# Walking the interface between a minibinder and an anti-sigma factor antagonist

An isoleucine on one helix of the target, an anti-sigma factor antagonist, offered a greasy foothold between an arginine and a threonine. An 83-residue minibinder was modelled against this site. Every structure and binding outcome described here was computed, not measured.

Target sequence: MDRQHIGSAQPARLRVEVRTVDGRSELLIPVGELDHHTAELLRAPLDSALDAGRSRLVVDCSGLGFCDSTGLNVLLGARLRADAAGGGVHLVAMRPAVARVFHITGAEAVFTLHDTLGTALPG

Starting binder: SKKKKKKKFRRKFRRFVKKQKKKGFLNAQTRLVLADIYSGYERYLDDPSKGASPEELLKLAKQGFPPEMYKDLVEFFKEFKEN

Each round mutated the parent sequence, meaning the best design so far, and was judged against it.

## The binder's two contact helices

Round 1 made R31P in binder helix 2, where Arg31 had rested against target Thr105 and hydrogen-bonded to its backbone. Our model suggested that this severely hindered recognition of the target. No reliable bound arrangement emerged. Proline cannot donate that hydrogen bond and can distort a helix, so either effect could have been responsible.

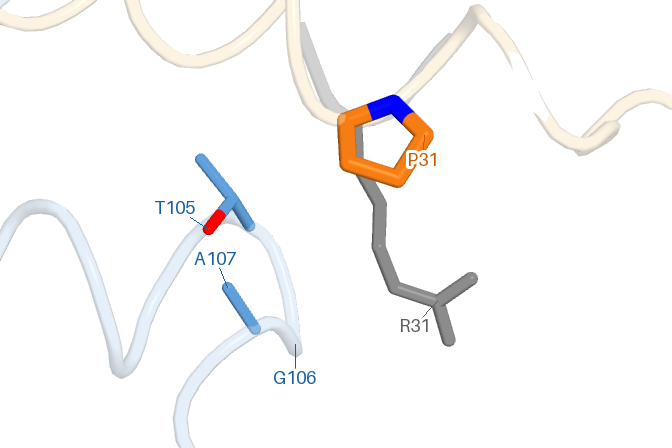
R31P near target Thr105 and Gly106, with the old side chain gray, the new one orange and target residues blue. Each close-up shows one of several predicted models, with close polar atoms joined by dashes; the text follows the consensus of the predictions, so the two can differ.

Round 2 combined F13H, L26I and R31Y. Phe13, in helix 1, had touched target Ile104, the loop residue Leu26 had no steady partner, and Arg31 had held Thr105. The variant was predicted to bind far less tightly than the parent sequence, and its placement was uncertain. A more polar ring beside Ile104 and the loss of Arg31 were both plausible causes.

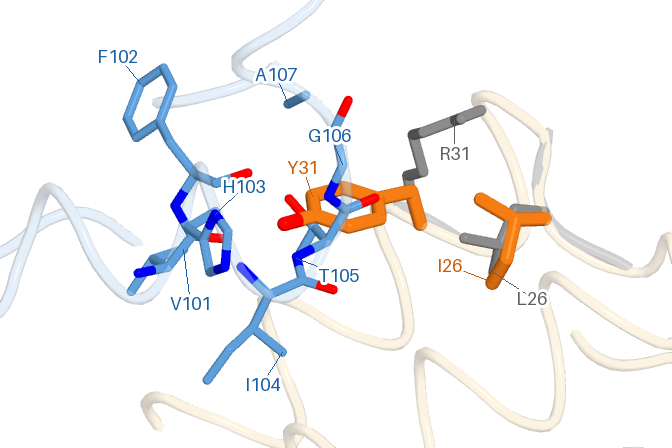
R31Y and L26I, laid onto the parent's pose, near target Ile104 and Thr105.

Round 3 brought R10Q, L26Q and D36T. Arg10, in helix 1, had lain against target Arg100, and Leu26 had no lasting contact. Asp36, in helix 2, had hydrogen-bonded to the side chain and backbone of target Ser69, close to the like-charged Asp68. Predicted binding was judged much worse, with no dependable complex. The shorter threonine may have missed those bonds, though it was not tested alone.

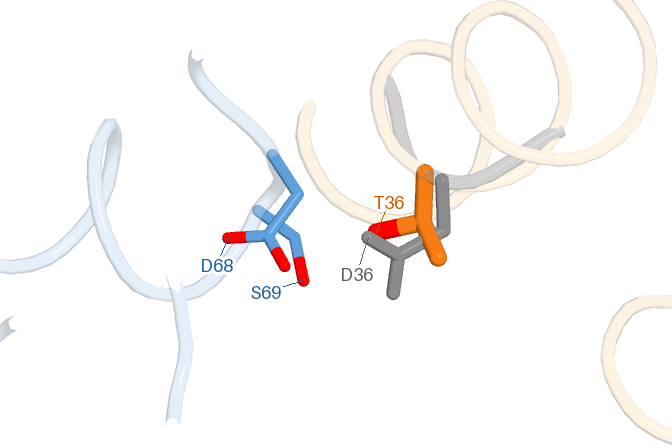
D36T, laid onto the parent's pose, beside target Asp68 and Ser69.

Round 4 made R31K, S39A and R43Y along helix 2. Arg31 had bonded to target Thr105, Ser39 and Arg43 had touched target Phe66, and Arg43 had formed a salt bridge with target Glu33. The expected effect on affinity was strongly detrimental. The model could not settle on a binding position. Tyrosine cannot form a salt bridge, and lysine only partly mimics arginine's hydrogen bonding, so several small losses may have added up.

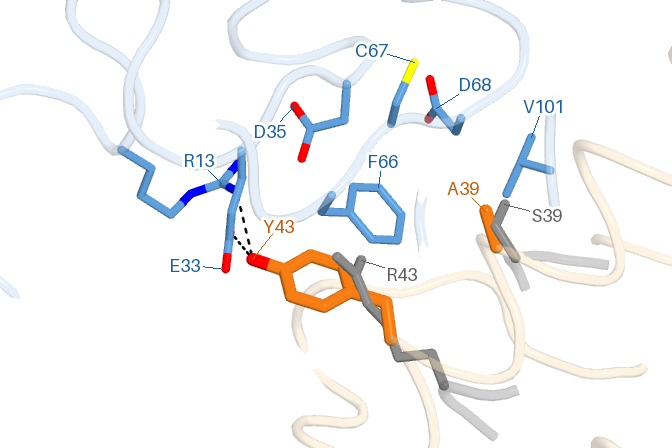
R43Y and S39A near target Glu33, Asp35 and Phe66.

Round 5 tried R10K, Y38H and R43W. Arg10 had met target Arg100, and Arg43 had engaged Glu33 and Phe66. Tyr38, in helix 2, had covered target Arg100, Val101 and Ile104 while hydrogen-bonding to the arginine. The model suggested greatly impaired recognition and gave no trustworthy placement. Less nonpolar cover at position 38 and the missing charge at 43 were possible reasons.

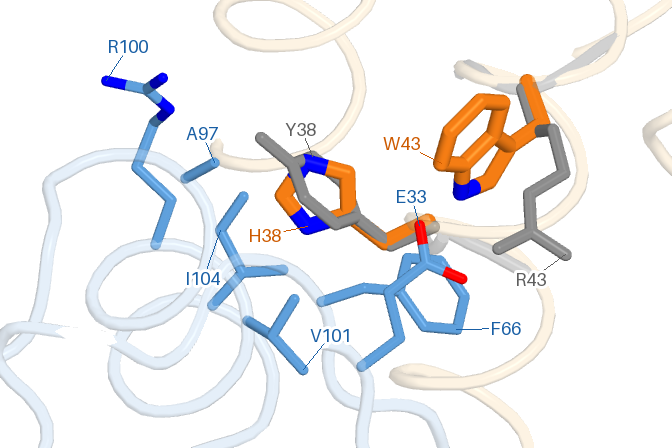
R43W and Y38H, laid onto the parent's pose, near target Glu33, Phe66, Arg100 and Ile104.

Round 6 made S39W alone, replacing the small binder serine beside target Phe66. This variant was predicted to bind far more weakly, and it could not be docked with confidence. There was probably too little room for tryptophan between helix 2 and the target loop.

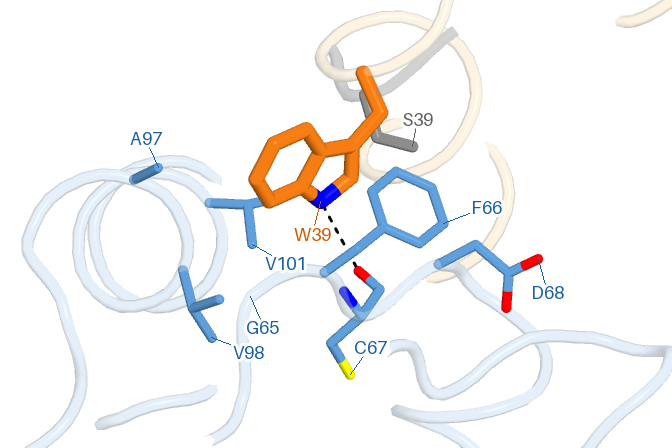
S39W near target Phe66, Cys67 and Asp68.

Round 7 introduced R10M, L32M and R43M. Arg10 had touched target Arg100, Leu32 in helix 2 had leaned on Ser69 and Leu72, and Arg43 had paired with Glu33. Computed binding came out much worse, without a credible complex. Methionine's flexibility and the lost salt bridge were candidates, but the three mutations could not be separated.

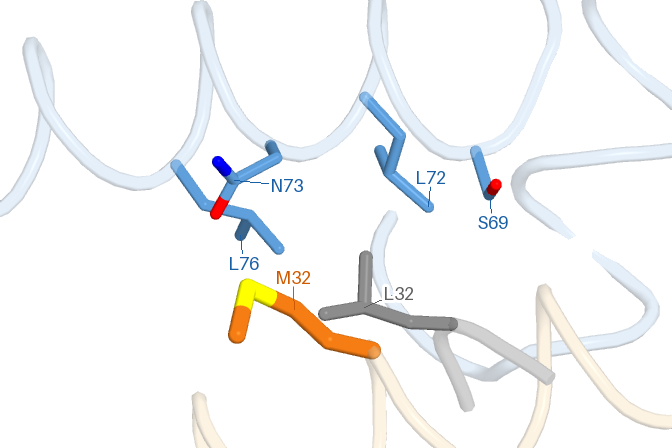
L32M near target Ser69, Leu72 and Asn73.

Round 8 combined R14L, R31T and A35K. Arg14, in helix 1, had no steady contact, Arg31 had bonded to target Thr105, and Ala35, in helix 2, had sat against Ser69. A large loss of affinity was expected, and the binder's position was unresolved. Threonine may have been too short for the backbone bond, or lysine too long for alanine's place.

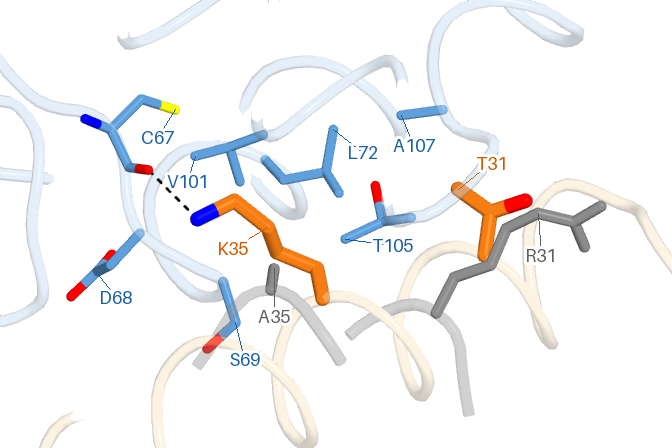
A35K and R31T near target Asp68, Ser69 and Thr105.

## Opposite target Arg100 and Ser69

Round 9 made R10F alone. Binder Arg10 had pressed against target Arg100, bringing positive charges together. Our model suggested that the mutation greatly enhanced recognition. Phe10 lay against target Arg100, His103 and Ile104. Elsewhere, binder Arg14 reached Ile104, and binder Glu42 formed a salt bridge with Arg100. The likely explanation was that the ring both removed repulsion and covered more nonpolar surface. R10F entered the parent sequence.

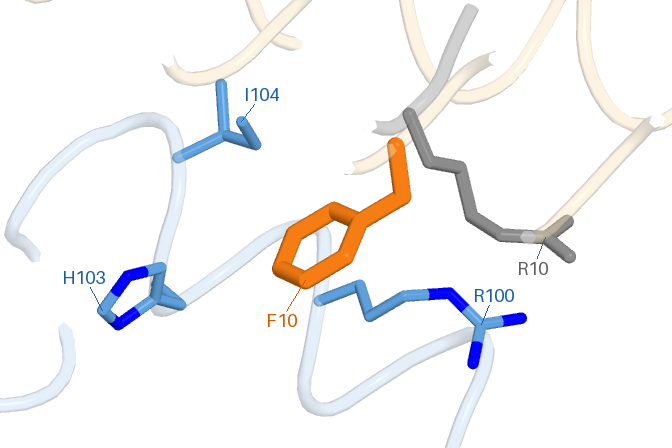
R10F beside target Arg100, His103 and Ile104.

Round 10 tested A35V, at the alanine touching target Ser69. The variant was predicted to bind much less tightly. Val35 met target Asp68, Ser69, Val101 and Thr105, but binder Phe10 lost His103 and Arg14 lost Ile104. The branched side chain probably acted as a wedge, gaining neighbours locally while shifting helix 1. Ala35 stayed.

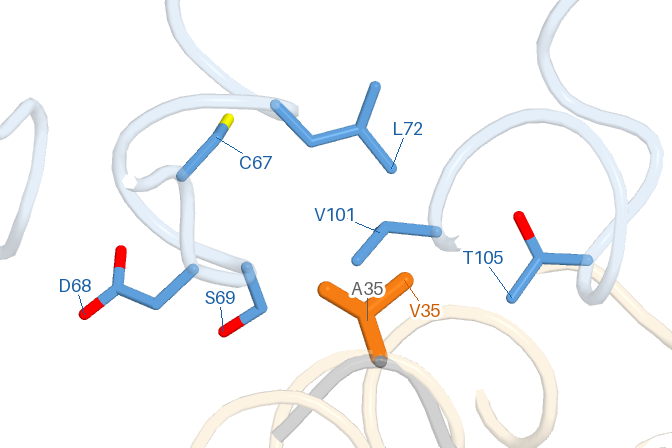
A35V among target Asp68, Ser69, Val101 and Thr105.

## Target Glu33 and the patch around Val101

Round 11 made K50R in a binder loop, where Lys50 had no steady target contact. Its predicted binding was judged better. Arg50 formed a salt bridge with target Glu33, perhaps because arginine's broad, slightly longer tip caught the carboxylate more readily. The mutation was carried forward.

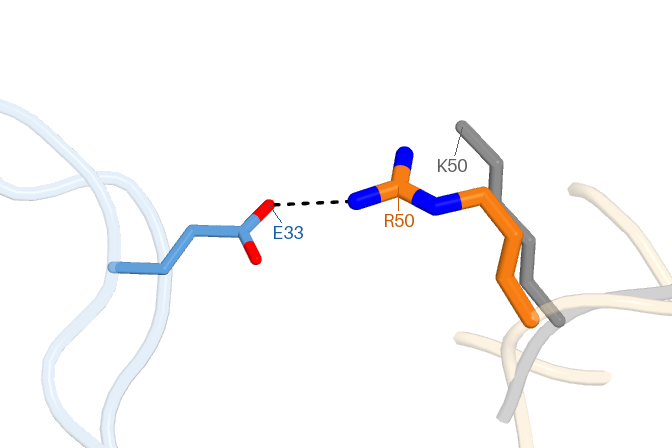
K50R beside target Glu33.

Round 12 combined K3E, L34V and Y38L. Lys3, in helix 1, had no regular partner, Leu34, in helix 2, had only grazed target Ile104, and Tyr38 had covered Arg100, Val101 and Ile104. The expected effect on affinity was beneficial. Glu3 made no steady contact, Val34 settled against Ile104, and Leu38 kept tyrosine's neighbours without its hydrogen bond to Arg100. Binder Arg43 gained a salt bridge with target Asp35, while Arg14 lost its contact with Ile104. A snugger nonpolar fit was a reasonable inference, but no single mutation could be credited. All three joined the parent sequence.

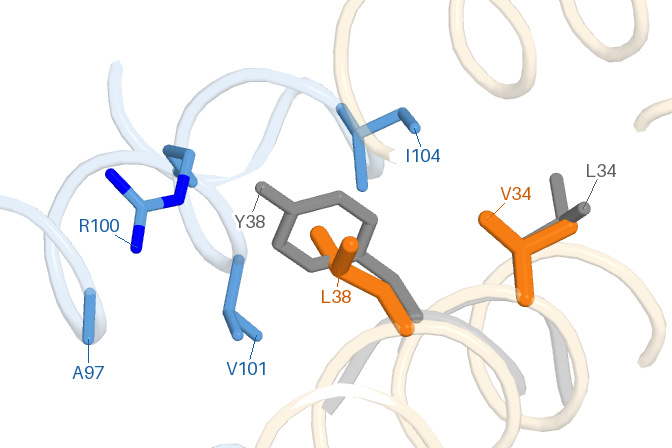
Y38L and L34V near target Arg100, Val101 and Ile104.

## Around target Asn73, Glu33 and His103

Round 13 tried L32Y, where binder Leu32 now touched target Ser69 and Asn73. The model suggested that recognition was essentially unaffected. Tyr32 contacted Ser69, Leu72 and Leu76 and hydrogen-bonded to Asn73. These additions brought no clear gain, which the contacts did not explain. Leu32 was retained.

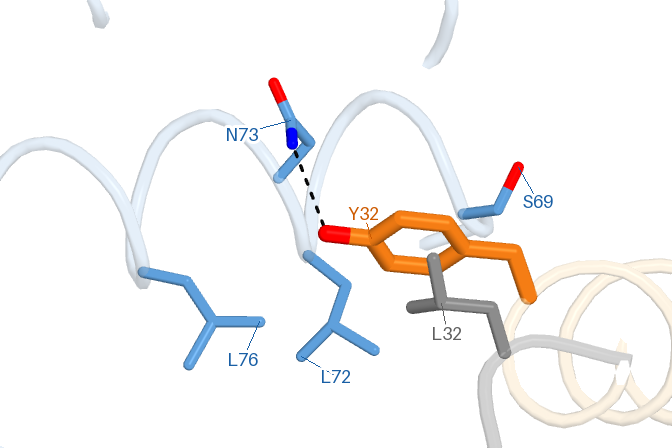
L32Y near target Ser69, Leu72, Asn73 and Leu76.

Round 14 made the reversal R50K. Binder Arg50 had paired with target Glu33 while lying near the like-charged Arg13. The variant was predicted to bind about as tightly as the parent sequence. Lys50 had no steady contact, and binder Arg43 lost its bridge to Asp35. Relief from repulsion may have offset these losses. Arg50 stayed, though its advantage in round 11 now looked uncertain or dependent on context.

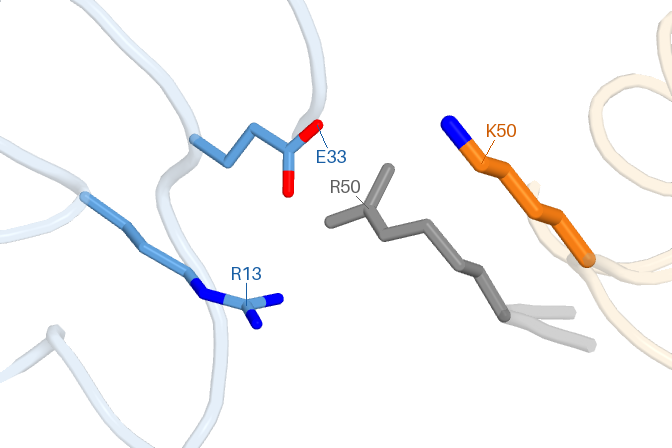
R50K near target Arg13 and Glu33.

Round 15 tested F10W, replacing the ring against target Arg100, His103 and Ile104. Computed binding was judged equivalent. Trp10 touched the same residues, suggesting that the site accepted a larger ring without rewarding it. Phe10 remained.

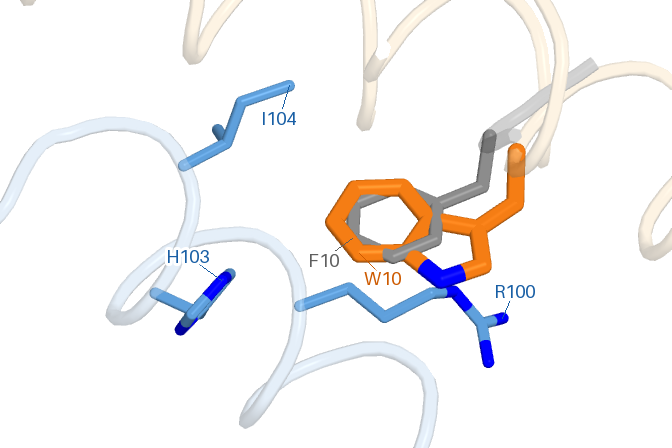
F10W beside target Arg100, His103 and Ile104.

Round 16 made F10H at that same phenylalanine. The predicted effect on affinity was strongly detrimental. His10 kept only target Arg100, and binder Ala35 lost contact with Ser69. Being aromatic was apparently not enough, as the smaller, more polar ring left His103 and Ile104 untouched. The mutation was discarded.

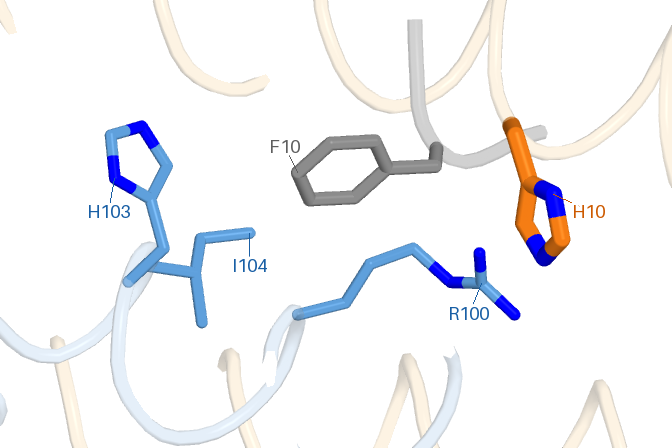
F10H near target Arg100, His103 and Ile104.

Round 17 combined F10R, D36N and R50K. Phe10 had covered target Arg100, His103 and Ile104, Asp36 had bonded to Ser69, and Arg50 had paired with Glu33. Our model suggested that recognition suffered badly, and no convincing complex appeared. Undoing R10F was the likeliest cause, given rounds 9 and 14, leaving the effect of D36N unknown.

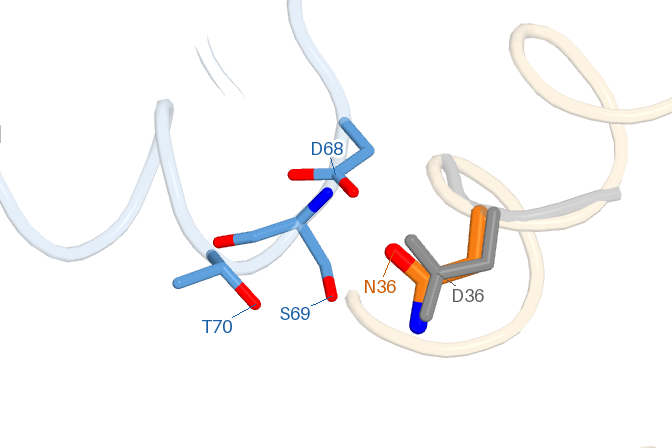
D36N, laid onto the parent's pose, near target Asp68, Ser69 and Thr70.

## The whole interface

The best design was the parent sequence from round 12, carrying K3E, R10F, L34V, Y38L and K50R. It was predicted to bind far better than the starting binder, with a confidently modelled interface.

Final binder: SKEKKKKKFFRKFRRFVKKQKKKGFLNAQTRLVVADILSGYERYLDDPSRGASPEELLKLAKQGFPPEMYKDLVEFFKEFKEN

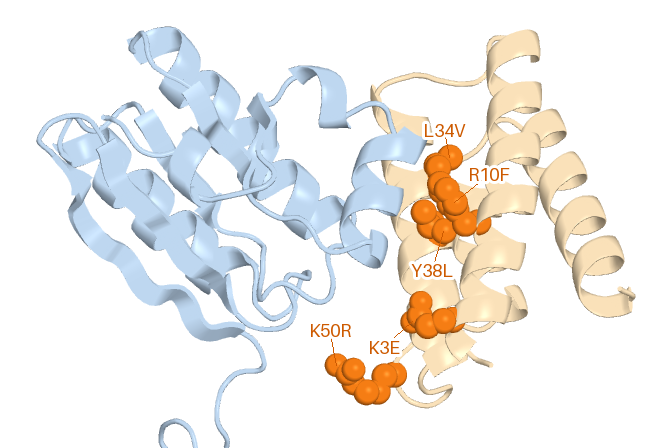
The final complex, with the target pale blue, the binder pale orange and side chains that differ from the start as orange spheres.

The predictions favored nonpolar cover for the target helix bearing Arg100 and Ile104. The clearest preference was a large hydrophobic ring at binder position 10, phenylalanine or tryptophan rather than arginine or histidine. Binder Phe13, Val17, Val34 and Leu38 completed the cluster around Ile104.

Polar contacts framed that patch: binder Arg31 with the Thr105 backbone, Asp36 with Ser69, Arg14 with His103, Glu42 with Arg100, and Arg43 with Glu33 and Asp35. Their individual worth was not established, although every variant that replaced Arg31, Asp36 or Arg43 fared poorly in the models. Binder position 32 accepted leucine or tyrosine, and position 50 leaned only tentatively toward arginine over lysine.

The predictions also favored keeping binder Ala35 and Ser39 small, and avoiding proline at position 31 and a positive charge against target Arg100. Extra contacts alone were no guarantee of tighter predicted binding.